Designing a minibinder for a Methylocystaceae response regulator

The target is a response regulator from Methylocystaceae, or possibly one domain of it.

Target sequence: MSGNEPIRILVVEDEPAIAADLCFVVEEVGYEIGGTASSVDEALKLIEHEEIDGVILDANLRGSSSASVADALRAKKLPFFVLSGYLQRQLPEPLCGAPFLAKPYDQDELTSRILALARQ

Starting binder: QKKKNIINEILRLYSEEFGIEYSPAELEAKSKSLEVILERMEKDPRLVDYFIRKFPKYKKVLKLQ

The two are predicted to dock like this:
Amino acid sequence: MSGNEPIRILVVEDEPAIAADLCFVVEEVGYEIGGTASSVDEALKLIEHEEIDGVILDANLRGSSSASVADALRAKKLPFFVLSGYLQRQLPEPLCGAPFLAKPYDQDELTSRILALARQ
Amino acid sequence: QKKKNIINEILRLYSEEFGIEYSPAELEAKSKSLEVILERMEKDPRLVDYFIRKFPKYKKVLKLQ
């Protein structure tokens, strides 16, 4: 559908059904999945080795904060938004300044956030 | 009830596979998200197919309908 290279999204989420739903919506809007990660280490490797245009970042991965992934994304100036079941104010500093989507999310809100990742 | 059983089984399988112990608050939040996703699966079989392709071990949990 694009006239240029497809937008490639990294999905960082540890829960399988949520990850599948996120990936499904990414593809529904016409973007590609550049990778999926269920841990901080996996996400950091993909950010370094794959061509990624935007990131959906769960705030908590297997009980650990994803703040270090947010730090890496900011250092590379990669757009991202944070997905969390916690209140935004409860997030560590690297996460709380990013666009935020609460779980459970509404599909229209999710779609809007995904589309916003490619705005520039 | 069927939806609740499906959710509990999904969370149990994941927790057991990776040895994760969720707090009650985490379980509640994940359960609410899964309820919404299961409702979407009822309306769009393509999401079900997508989920099973990525995570085949959940196929039998979802076959109840």

All structures and binding effects here come from computation, not from experiment.

The first candidate carries S33→Q, Y50→A and Y58→F. In the starting binder, our initial parent, S33 touches target I18 and P104, Y50 lies across target A20, C23, F24 and E27, and Y58 meets target P16. True or false: candidate and parent bind about equally?

Prediction: false; the candidate binds worse and is dropped. Q33 adds a hydrogen bond to the backbone of target Y105, but A50 only grazes target F24 and F58 loses its contact. Uncovering the target helix may outweigh the new bond.

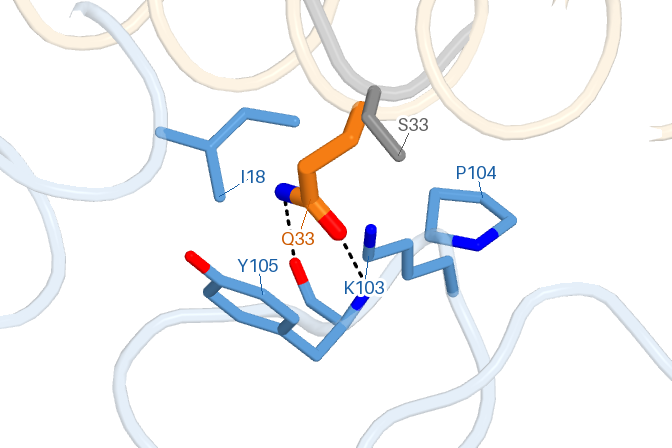
S33→Q near target I18, K103, P104 and Y105, with the old side chain gray, the new one orange and target residues blue. In every panel, a dashed line is a polar contact in that particular model; the discussion ignores those that don't recur across predictions.

Next come F18→D, Y50→I and Y58→L. F18, in binder helix 1, rests against target R62, while the tyrosines cover the target's P16 and its helix around F24. Would the binder lose grip?

Prediction: yes, its grip loosens, so the parent stays. D18 and L58 make no lasting contact, and I50 reaches only target A20 and F24. The smaller replacements probably cover less surface than the aromatic rings.

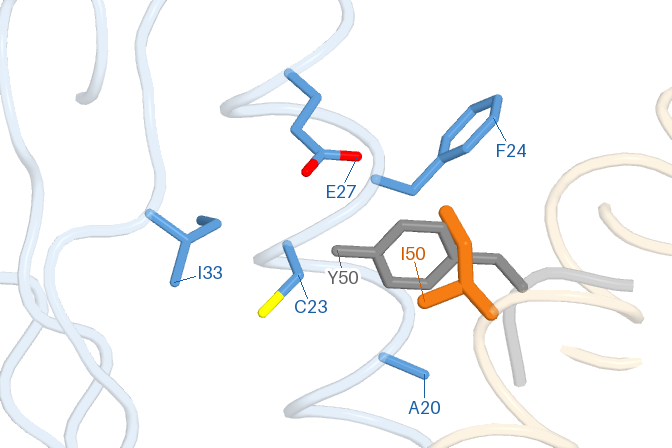
Y50→I beside target A20, C23, F24, E27 and I33.

In binder helix 2, K32 touches target P104 and L34 touches target E15. In helix 3, L47 meets target D21 and F24. Are K32→E, L34→E and L47→I worth making together?

Prediction: probably not; binding falls sharply, and the parent stays. No reliable bound arrangement emerges. Repulsion between binder E34 and target E15 is plausible, but the effects cannot be separated.

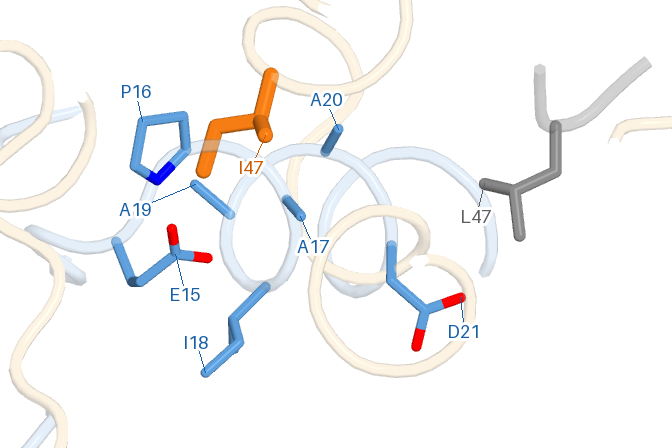
L47→I laid onto the parent's pose, with target E15 through D21.

Y14→I replaces a helix 1 tyrosine that touches target D14 and P16 and hydrogen bonds to the D14 backbone. Is it true that binding stays about the same?

Prediction: no; the candidate binds better and becomes the parent. I14 sits against target E15 and P16. Binder R40 gains a hydrogen bond to the backbone of target Y105, and binder K30 no longer crowds the similarly positive target K103. The compact side chain may let the whole binder settle more comfortably.

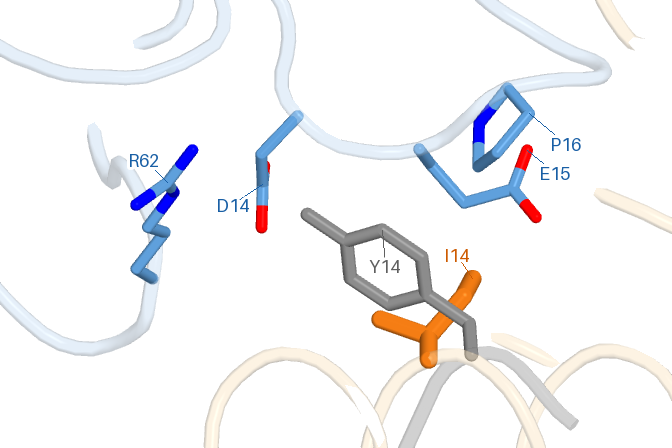
Y14→I with target D14, E15, P16 and R62.

K30→R and I37→V both fall in binder helix 2. K30 now has no regular partner, while I37 touches target A17 and D21. Would this pair loosen the grip?

Prediction: no, the grip tightens, and both mutations carry forward. R30 forms a salt bridge with target D14, while V37 keeps isoleucine's partners. Arginine's broad, charged tip suits a carboxylate, making the bridge a likely contributor, though valine may help too.

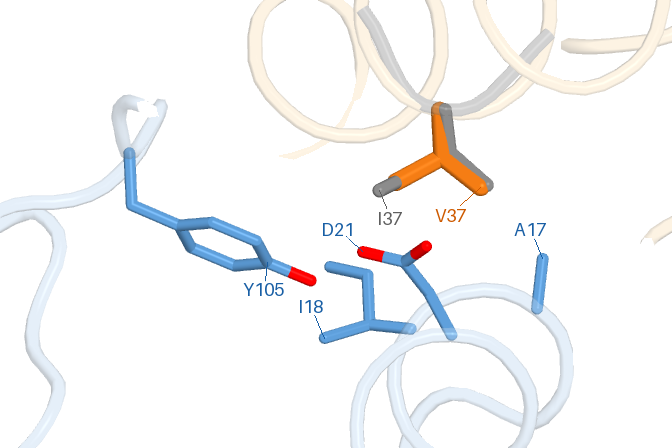
I37→V with target A17, I18, D21 and Y105.

F55, in a binder loop, leans on target P16 and A19. Is adding a hydroxyl through F55→Y worth it?

Prediction: not for binding, which hardly changes, so the parent stays. Y55 keeps target P16 but gives up A19. Either ring seems adequate against the proline.

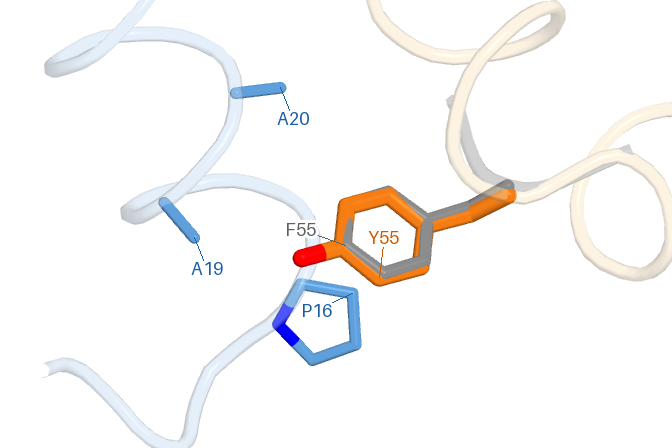
F55→Y near target P16, A19 and A20.

I10→W enlarges a helix 1 residue that just brushes target E15, and R30→A shortens the one paired with target D14. True or false: this candidate matches the parent?

Prediction: false; it binds far worse and is discarded. Without a trustworthy model of the complex, both the missing positive charge and the bulky tryptophan remain suspects.

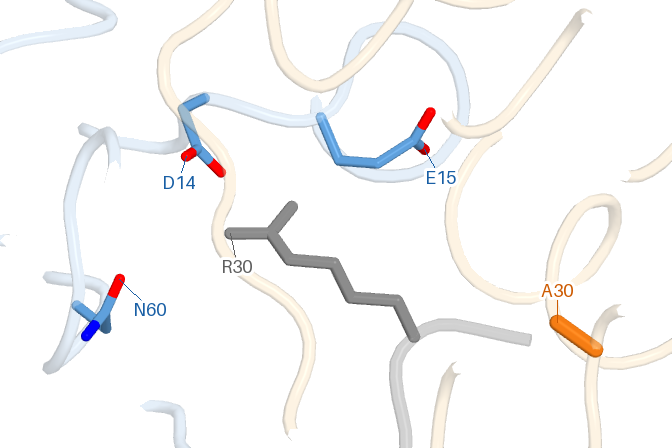
R30→A laid onto the parent's pose, with target D14, E15 and N60.

A29, in binder helix 2, makes no consistent contact with the target. Would A29→E cost the binder any grip?

Prediction: no, its grip stays about the same, and the parent is kept. E29 touches target G85 and forms a salt bridge with target K103. The cost of drawing those charges away from water may cancel their attraction.

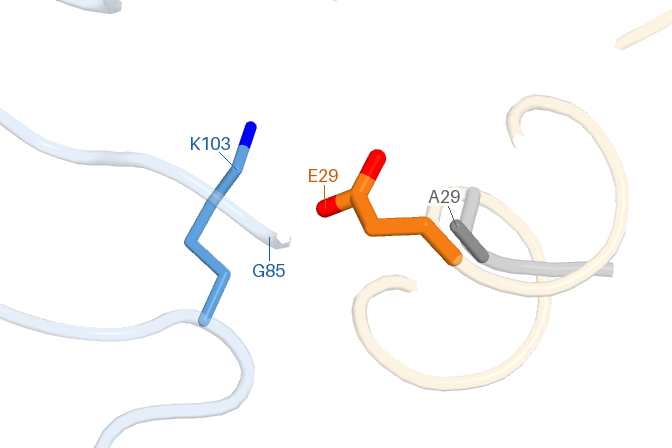
A29→E with target G85 and K103.

D44 sits in a binder loop, just within reach of target F24. Is removing its charge with D44→N worthwhile?

Prediction: not for binding; no real change is expected, and D44 stays. N44 skims the same ring, while binder L47 loses contact with target D21. Position 44 may be too peripheral for this charge to matter.

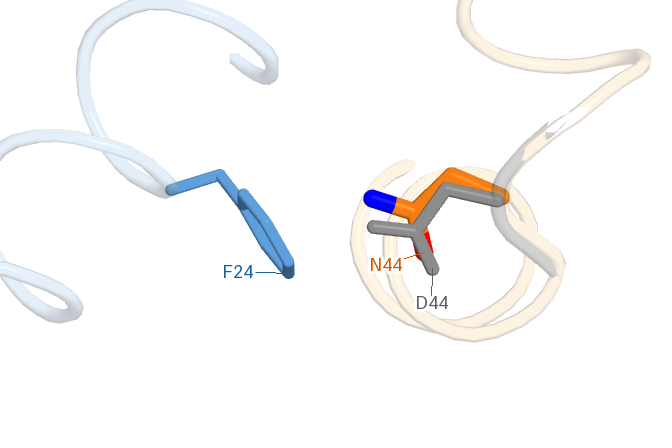
D44→N beside target F24.

Q1→N, Y22→F and F55→Y all lie outside the binder's helices. Q1 and Y22 have no stable target partners, and F55 touches target P16 and A19. Is it true that candidate and parent bind about equally?

Prediction: no; the candidate binds better and takes over as parent. The contacts do not explain why: N1 and F22 remain unengaged, and Y55 touches only target P16. Since F55→Y alone is neutral, the other mutations or the combination presumably matter.

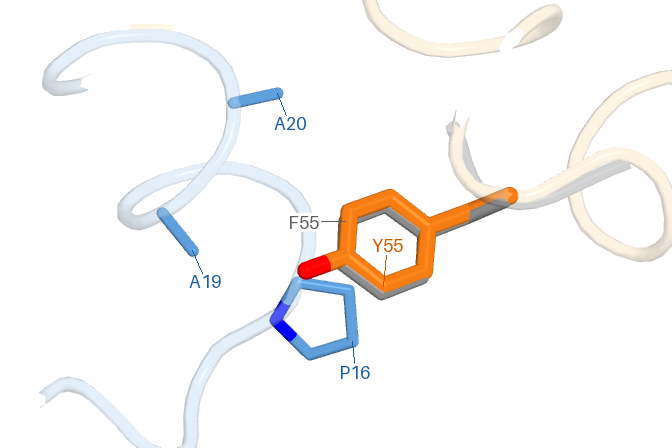
F55→Y with target P16, A19 and A20.

Now take D44→I, L47→I and F51→N. D44 grazes target F24, L47 meets target D21 and F24, and F51, in helix 3, covers target P16, A17 and A20. Would the grip weaken?

Prediction: yes, greatly, so the parent stays. Both isoleucines make contact, but N51 scarcely reaches the target, and binder R46 loses its salt bridge to target E28. A small polar amide is probably a poor substitute for phenylalanine on this nonpolar patch, although that mutation is not tested alone.

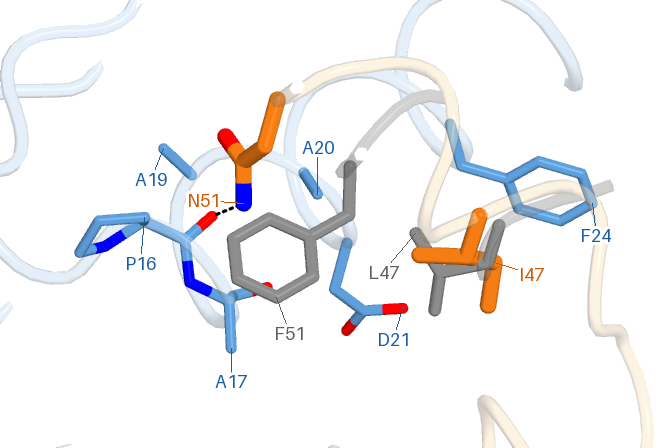
F51→N and L47→I near target P16, A17, A20, D21 and F24, with the parent laid onto the new pose.

Binder F18 now touches target D14 and R62. More faintly, E26 in helix 2 meets target Y86, and K54 in helix 3 meets target C23 and T36. Are F18→I, E26→Q and K54→M worth it?

Prediction: not for binding, which stays about level, and none is kept. I18 retains only target R62, Q26 remains marginal, and M54 settles against target A20 and C23. Small gains and losses may balance.

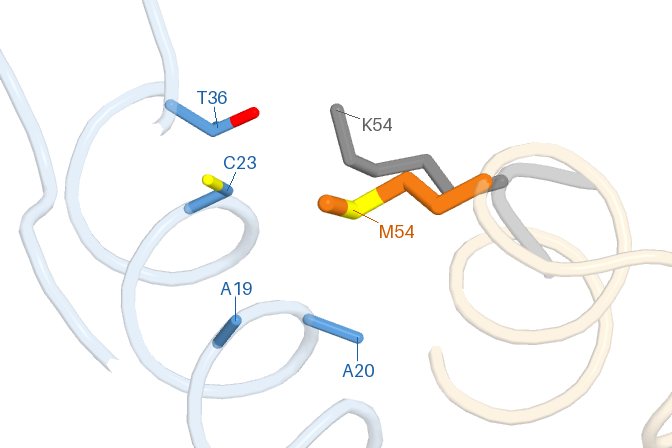
K54→M with target A19, A20, C23 and T36.

Another candidate combines I14→R, E28→K and R40→T. I14 rests on target E15 and P16. In helix 2, binder E28 has no regular partner, while R40 forms a salt bridge with target D21 and a hydrogen bond with target Q107. True or false: binding is about unchanged?

Prediction: false; binding is much weaker, and the parent stays. The complex cannot be modelled with confidence. Losing R40's polar partners could be responsible, as could forcing a long, charged side chain into position 14.

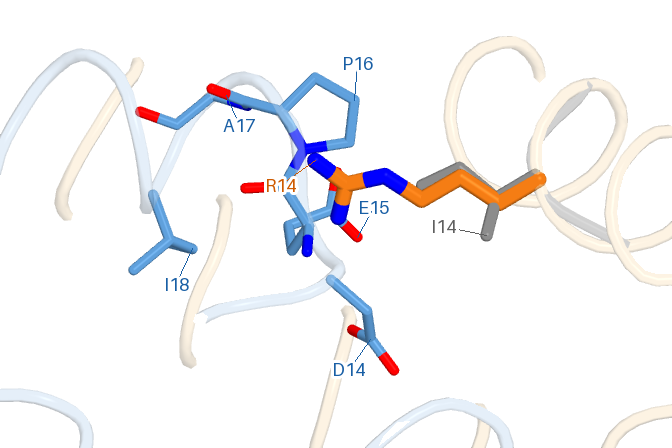
I14→R laid onto the parent's pose, with target D14 through I18.

Consider F18→K, R30→G and R46→K. F18 touches target D14 and R62, and R30 now bridges target D14 and E15. R46, in helix 3, lies against target F24 and pairs with target E28. Would the binder lose its hold?

Prediction: yes, its hold loosens drastically, and the candidate is dropped. No dependable bound structure appears. Glycine removes the bridging side chain and may destabilize helix 2, while K18 could repel target R62.

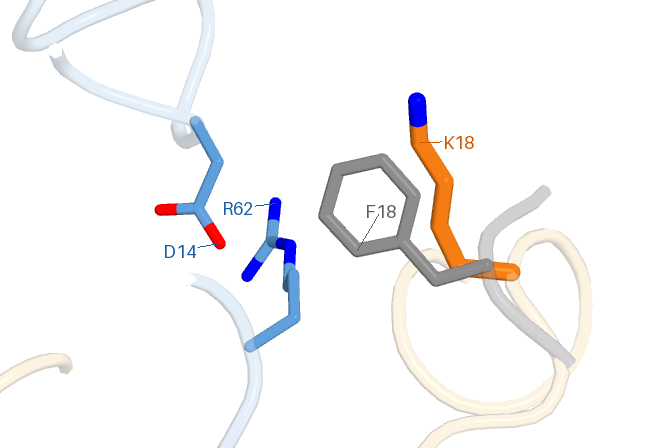
F18→K with target D14 and R62.

R30→V alone puts a short, nonpolar side chain in place of the arginine bridging target D14 and E15. Is it worth trying?

Prediction: probably not; binding drops steeply, so R30 stays. V30 only brushes target E15 and I18, and binder F18 loses target D14. This isolates position 30 and suggests that its salt bridges matter greatly, consistent with the candidates carrying alanine or glycine there.

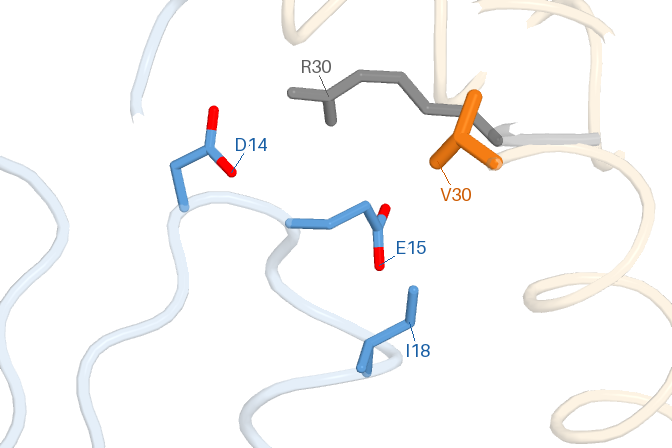
R30→V with target D14, E15 and I18.

I10→L, R46→L and L47→R come together. I10 grazes target E15, R46 engages target F24 and E28, and L47 touches target D21 and F24. Is it true that this candidate binds about as well as the parent?

Prediction: yes, about equally, and the parent remains. L10 stays marginal. L46 keeps target F24 but loses the salt bridge, while R47 pairs with target D21, touches F24 and hydrogen bonds to Q107. The new polar contacts may compensate for the lost one.

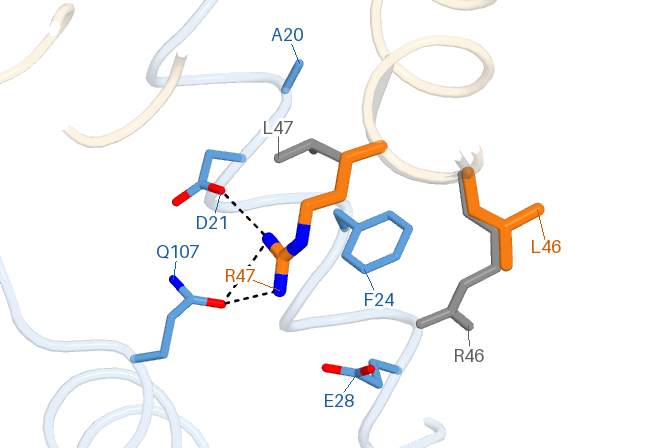
L47→R and R46→L with target A20, D21, F24, E28 and Q107.

A29→E returns on the current parent, where A29 still lacks a target partner. Would the grip slip in this setting?

Prediction: no, it stays about the same, and A29 is retained. E29 again pairs with target K103 and touches G85, now also hydrogen bonding to that glycine's backbone. These contacts may simply replace equally good ones with water.

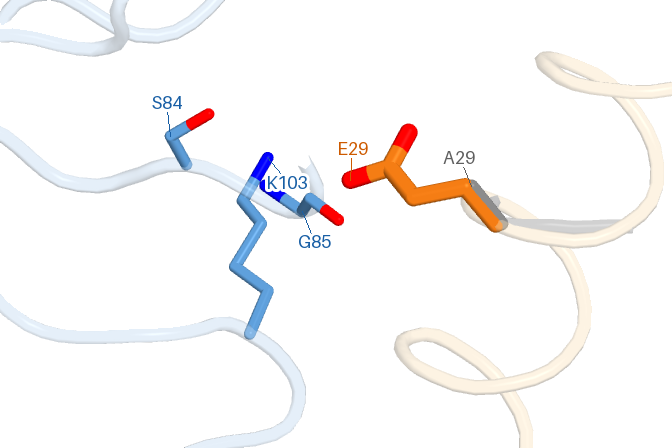
A29→E with target S84, G85 and K103.

The best design overall carries Q1→N, Y14→I, Y22→F, K30→R, I37→V and F55→Y. It is predicted to bind far better than the start, with a confidently modelled interface.

Final binder: NKKKNIINEILRLISEEFGIEFSPAELEARSKSLEVVLERMEKDPRLVDYFIRKYPKYKKVLKLQ

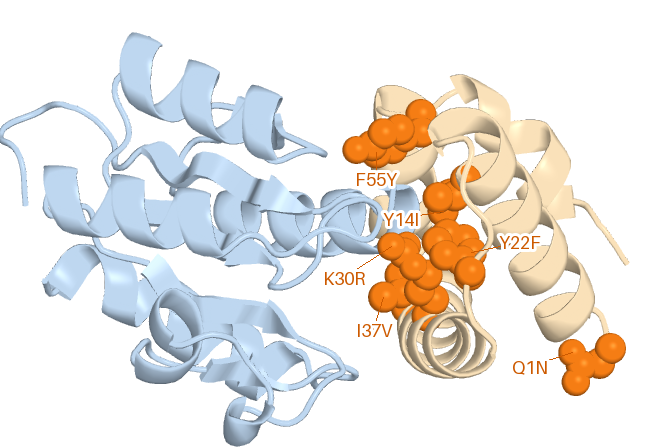
The final complex, with the target pale blue, the binder pale orange and side chains that differ from the start as orange spheres.

So what does this target want? Most clearly, the predictions favor arginine at binder position 30, facing the target's acidic D14 and E15, and isoleucine over tyrosine at position 14, against target E15 and P16. Single mutations support both choices.

With less certainty, they favor broad coverage of the target helix from P16 to E28: aromatic binder residues at 50, 51, 55 and 58, and a compact nonpolar one at 37. Around these, binder R40 engages target D21 and Q107, an arginine at 46 or 47 supplies another salt bridge, and a nonpolar residue at 18 rests on target R62.

The predictions argue against replacing R30 with a small, uncharged residue. Combined mutations also caution against shrinking binder Y50 or F51, losing R40, or placing charges at 14, 18 or 34. An extra salt bridge to target K103 brings no predicted gain, so the priority is to pair with the target's acidic loop and keep the neighboring helix covered.